A nanobody against a DUF4242 domain protein

A glycine in a loop just past the end of a helix was the most distinctive residue of this site, since its lack of a side chain left its backbone open to a partner. The target was a DUF4242 domain-containing protein from Arenimonas sp. SCN 70-307, and the binder was a 122-residue nanobody. Nothing here was measured experimentally; structures and outcomes alike are computational predictions.

Target sequence: MPQYLIEREIPGAGSMSGEQLRDASRHSNDVLAQLGPEIQWVHSYVAGDKIYCVYNAPSEDLIRSHAEKSGFPANRITPVSAVINPATAK

Starting nanobody: QVQLQESGGGSVQAGGSLTLSCAASGYTKSIVAMGWFRQAPGKENEGVAAIHSYINLTTYADSVKGRFTISRDNAKDTVYLRMNSLKPEDTAIYYCASLRVFVFDEAEVKYWGQGTQVTVSS

A model of the two together, with the target as the first chain:
């Protein structure tokens, strides 16, 4: 299944409280439940004025549908070519 | 299928306060974010404040941070813009907008209100 990196411009994202992050996560999960099992949220990084999300999905269309239903922007959607880490050297 | 009606505009002296309201009607369950834009004479439309409809998340233009507060009352399908410490530079037509996503992008506006004039005199 293809993997995508989504950049979301949300001013003040890195200053969101734990409660705000929990609420945003619950809301995202509610939207994912409406869209079905073919779109999967892997994790996100919240830093500065952006949220960087990693999703598995069959196409960008489903990622854009999630953004539209959740009310969170998807300013850039980029297919992930590879994931590397220290073990990749082996 | 959604209509937005602003109210609360008017004239005020610099340093004063006004609160704008925006009542939504129609299929309001489809609204995921709301915001305020303004257009001063001879200037481009600019975003002022936005609020997410389901979570407690707000954003503000730098020019209004600390002076303006956006809030919502979901029971009334209404958002408010409380404007404090008003300056002559805040003089503009203020438009309520429903947004496809939580951003300050005019291209993401789904429905516009009719606008309400705010005039701040020296």

Numbering runs sequentially along each chain and follows no antibody scheme. The target's glycine, G71, sat between S70 and the nonpolar pair F72 and P73. Nearby lay a helix carrying Q20, D23, A24 and H27, and the loop residues I10, P11 and M16. The nanobody met the helix with CDR2 and the glycine loop with all three CDRs. Each variant was compared with the parent sequence, meaning the best design up to that point.

The first variant combined Y54->R in CDR2 with V101->I in CDR3. Y54 had rested on the target's H27, and V101 on its G71, F72 and P73. The modelled interface improved, and both edits were kept. Each new side chain touched the same residues as the old, so the contacts neither explained the gain nor assigned it to one edit.

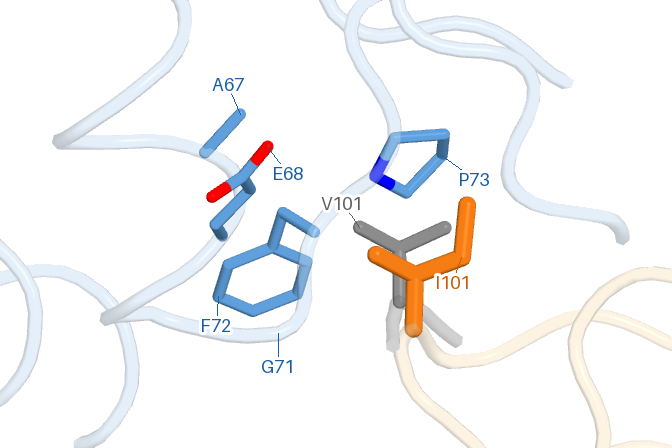
V101->I beside target G71, F72 and P73, with the old side chain gray, the new one orange and target residues blue. Here and below, any dashes link polar atoms that lie close in one sampled model; the text goes by what most predictions agree on, which may be fewer bonds.

F102->I changed a CDR3 residue whose backbone was hydrogen bonded to the backbone of target G71. This variant was inferior by the score and was dropped. It could not be placed reliably on the target. Isoleucine has the same backbone groups as phenylalanine, so the ring may have helped position the loop for that bond.

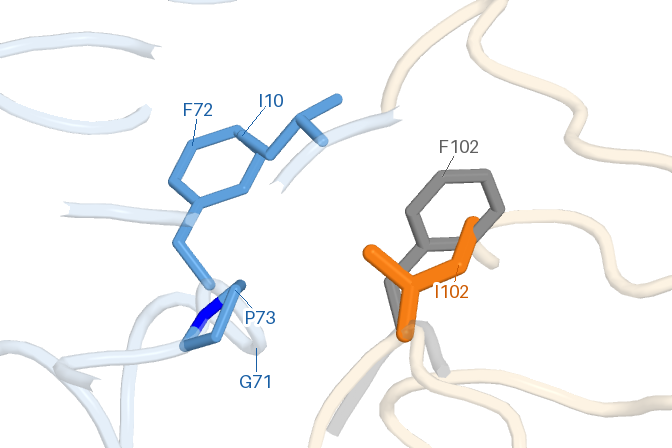
F102->I with target I10, G71, F72 and P73.

The same F102->I edit was then paired with I55->L in CDR2, where the isoleucine lay against target D23, A24, H27 and F72. The calculation strongly disfavored the pair and gave no dependable binding geometry. Because the loss exceeded that from F102->I alone, leucine probably added a cost, perhaps because its branch, one carbon farther out, fitted the helix poorly.

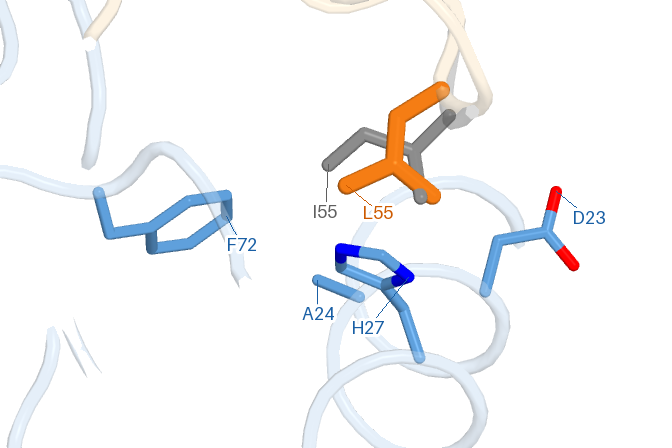
I55->L among target D23, A24, H27 and F72.

H52->P replaced a CDR2 histidine that touched target H27 and F72 and hydrogen bonded to the backbone of S70. The result was expected to be a much weaker binder, and its position on the target was uncertain. Proline cannot donate a hydrogen bond and also constrains the backbone, either of which could have unsettled CDR2.

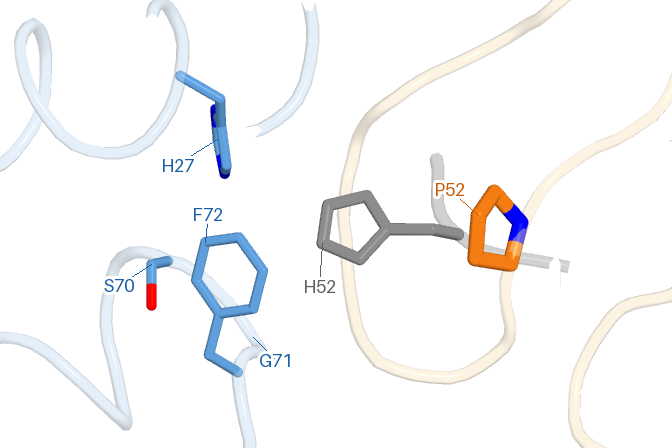
H52->P near target H27, S70, G71 and F72.

Also in CDR2, L57->G removed a side chain that lay against target I10, M16 and F72. The modelled interface deteriorated sharply, and no convincing complex emerged. Glycine presumably left that hydrophobic patch uncovered while making the nanobody's backbone more flexible.

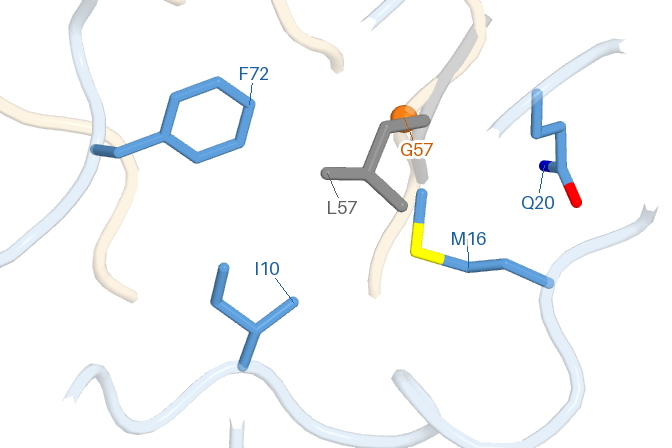
L57->G laid onto the earlier design's pose, with target I10, M16, Q20 and F72.

H52->N and L57->T together altered the residue bonded to target S70 and the one covering target M16. This variant was far inferior by the score and had no well-defined placement. Asparagine can donate a hydrogen bond but has no ring, and threonine is shorter and more polar than leucine. Either could have cost packing around target F72.

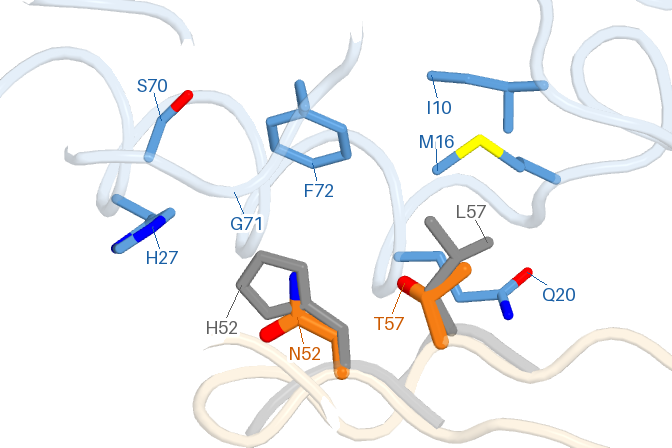
H52->N and L57->T laid onto the earlier design's pose, with target I10, M16, H27, S70 and F72.

In CDR3, R100->Q came with F102->D. R100 had only grazed target E68 and G71, while F102 made the backbone bond to G71. The pair was heavily disfavored by the calculation, which left its docking unresolved. Both edits made the loop more negative near the target's acidic E68, and one removed a ring, so charge and shape were both plausible causes.

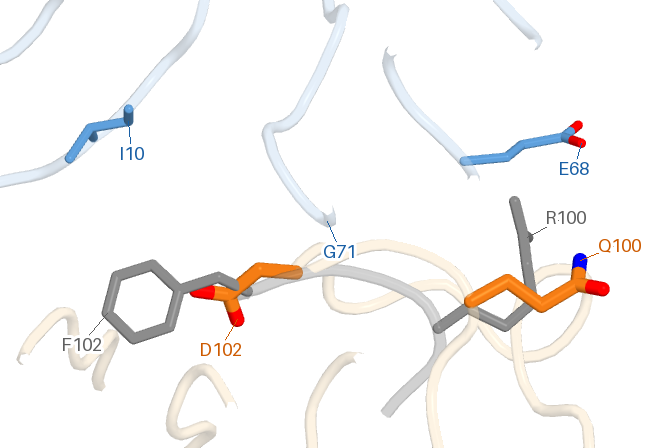
R100->Q and F102->D with target I10, E68 and G71.

N56->Y in CDR2 and F102->H changed two residues involved in backbone hydrogen bonds, to target Q20 and G71 respectively. A weaker binder was expected, and the parent sequence stood. With no trustworthy model of the complex, I could not tell whether the bulk of the tyrosine or the smaller, more polar histidine ring was responsible.

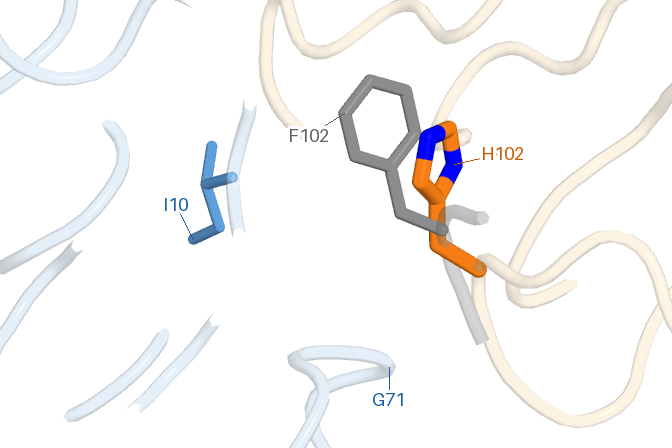
F102->H beside target I10 and G71.

The next variant carried V32->L in CDR1 and I101->L. V32 had touched target G71, and I101 had spanned G71, F72 and P73. The calculation disfavored it. Both leucines reached G71, but L101 no longer met F72 or P73. The changed shape at 101 may have mattered, as may the extra bulk at 32.

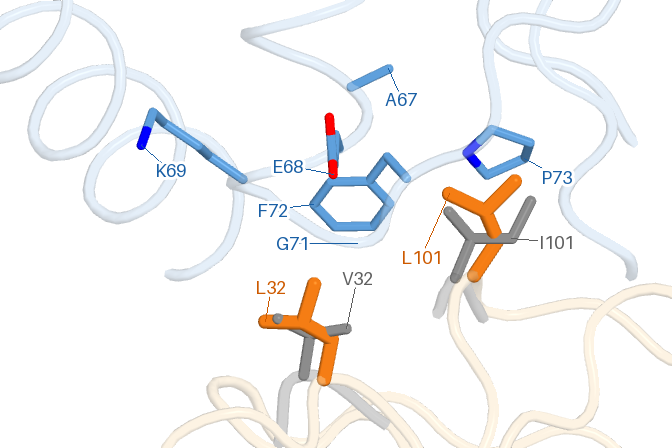
V32->L and I101->L around target G71, F72 and P73.

I55->V trimmed one carbon from the side chain lying on target D23, A24, H27 and F72. It was superior by the score and entered the parent sequence. Valine kept all of those neighbours, which suggested that a smaller side chain, still branched at the beta carbon, sat more comfortably against the helix.

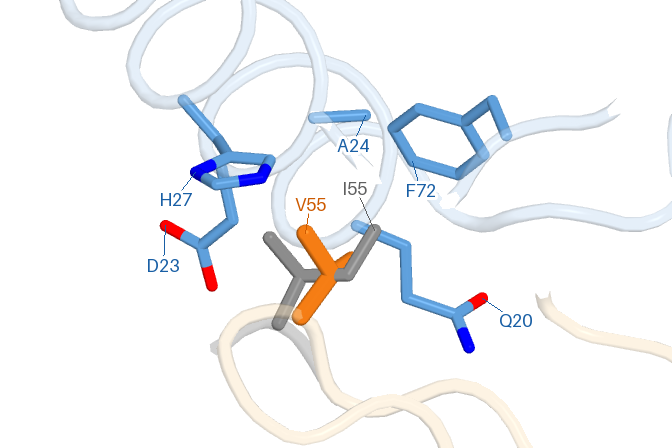
I55->V with target D23, A24, H27 and F72.

I101->N and V103->P were made together in CDR3. I101 had covered target G71, F72 and P73, whereas V103 had no consistent partner in the parent sequence. The calculation favored this variant, and both edits were carried forward. N101 retained G71 and P73, and P103 met target P11, as did the nanobody's T59. Meanwhile H52 lost its contact with target H27, and L57 with target F72. Proline may have stiffened the loop while packing ring against ring, although its contribution was not separated from that of asparagine.

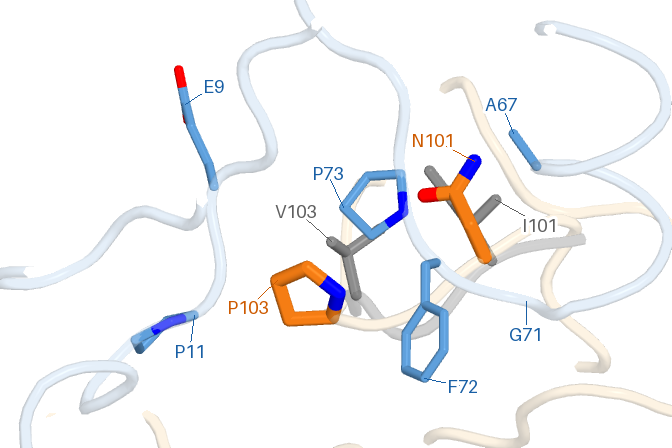
I101->N and V103->P with target P11, G71, F72 and P73.

F102->W enlarged the ring on the residue bonded to target G71. Here the modelled interface deteriorated greatly. Tryptophan merely brushed target E9, P11, G71 and P73, and the backbone bond was gone. H52 also came away from target G71, and T59 from target P11. The indole was probably too large to let the two backbones pair.

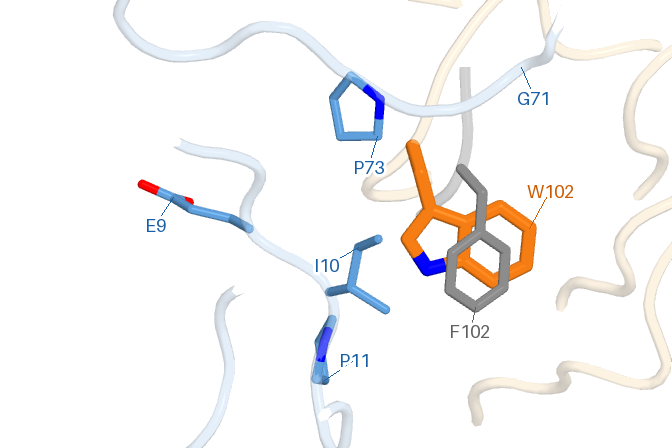
F102->W among target E9, P11, G71 and P73.

N101->S was combined with F102->Y, at the residue touching target G71 and P73 and its backbone-bonded neighbour. This variant was expected to be a stronger binder and became the parent sequence. S101 touched only P73, and Y102 preserved the bond to G71. Tyrosine keeps the six-membered ring of phenylalanine, which may be why it fitted, but no added contact accounted for the gain and neither edit was tested alone.

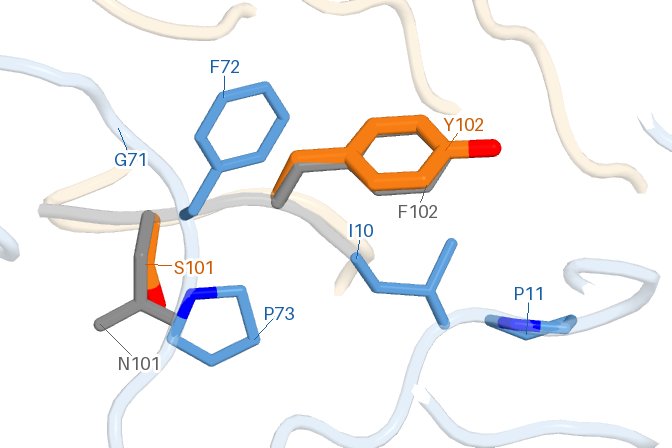
N101->S and F102->Y near target P11, G71, F72 and P73.

R54->F and V55->I revisited the helix, where R54 lay on target H27 and V55 now touched D23, A24 and H27. By the score, the pair was inferior. F54 still met H27, I55 exchanged H27 for F72, and the nanobody's V32 lost touch with target S70. The result agreed with the earlier preference for valine at 55, leaving the effect of phenylalanine uncertain.

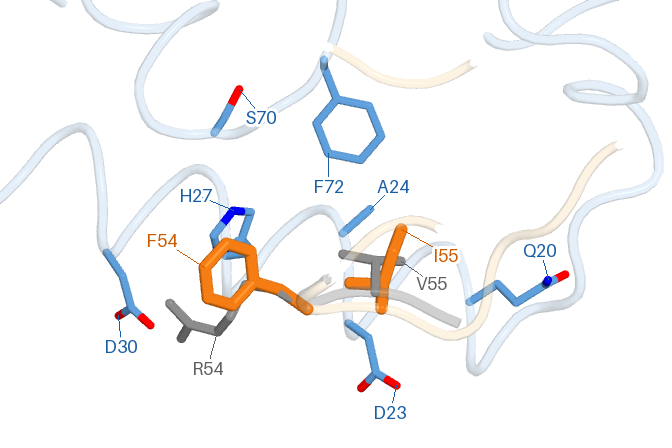
R54->F and V55->I with target D23, A24, H27, S70 and F72.

V32->Y and T59->V changed a CDR1 residue resting on target S70 and G71 and a CDR2 residue in glancing contact with target P11. The calculation disfavored them by a wide margin. Y32 touched target K69 and G71, V59 settled on P11, L57 and S101 both reached target F72, and Y102 reached target I10. These added contacts did not explain the loss, though a large ring at 32 might have strained the fit against the glycine loop.

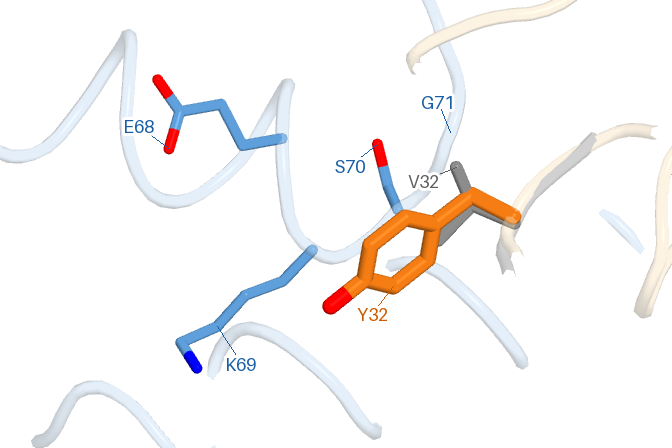
V32->Y beside target E68, K69, S70 and G71.

V55->S was paired with Y102->H, changing the valine against target D23, A24 and H27 and the tyrosine bonded to target G71. A much weaker binder was expected, and no reliable arrangement of the complex was found. Serine offers less nonpolar surface than valine, and histidine a smaller ring than tyrosine, so either contact region might have suffered.

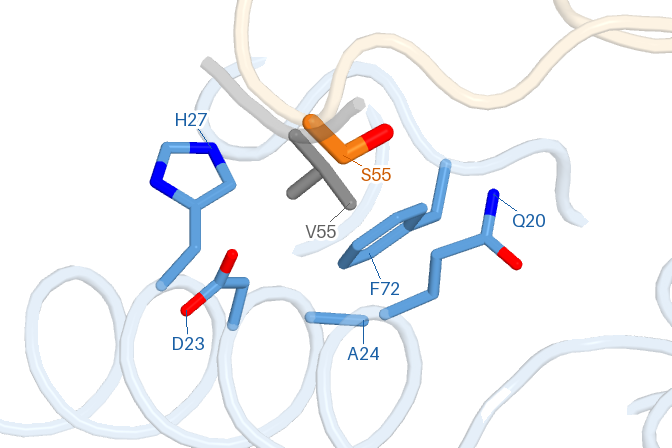
V55->S with target D23, A24, H27 and F72.

The best design overall was the one produced by N101->S and F102->Y. Relative to the start it carried Y54->R, I55->V, V101->S, F102->Y and V103->P. It was far superior to the starting nanobody by the score, and its interface was predicted with confidence.

Final nanobody: QVQLQESGGGSVQAGGSLTLSCAASGYTKSIVAMGWFRQAPGKENEGVAAIHSRVNLTTYADSVKGRFTISRDNAKDTVYLRMNSLKPEDTAIYYCASLRSYPFDEAEVKYWGQGTQVTVSS

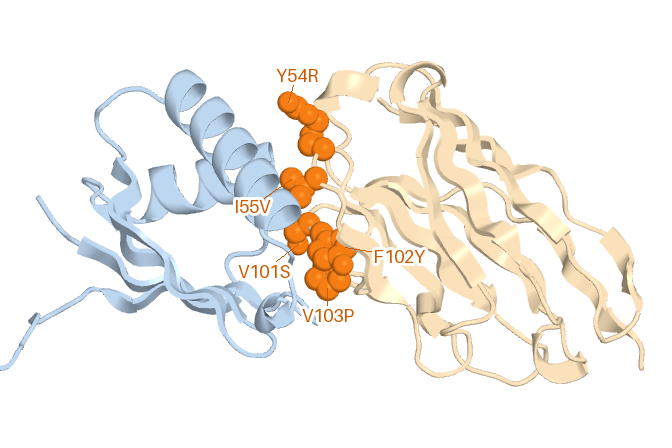
The whole final complex, with the target pale blue, the nanobody pale orange and side chains that differ from the start as orange spheres.

For this target, the predictions favored a binder that paired its backbone with target G71 through position 102, with phenylalanine or tyrosine there. Isoleucine and tryptophan were each disfavored alone, and aspartate and histidine appeared only in disfavored pairs. Position 101, against target P73, was more permissive and accepted small polar residues, while proline at 103 lay against target P11. Valine remained at 32, since both variants with something larger there lost ground, though each carried a second edit.

In CDR2, the predictions favored histidine at 52 to bond with the backbone of target S70, a compact nonpolar valine at 55 against the helix, and leucine at 57 over target M16. Arginine at 54 on target H27 and asparagine at 56 by target Q20 completed the interface, although neither position was tested alone. The changes to avoid, by these calculations, were proline at 52, stripping the side chain from 57, and removing the ring at 102 or enlarging it to an indole.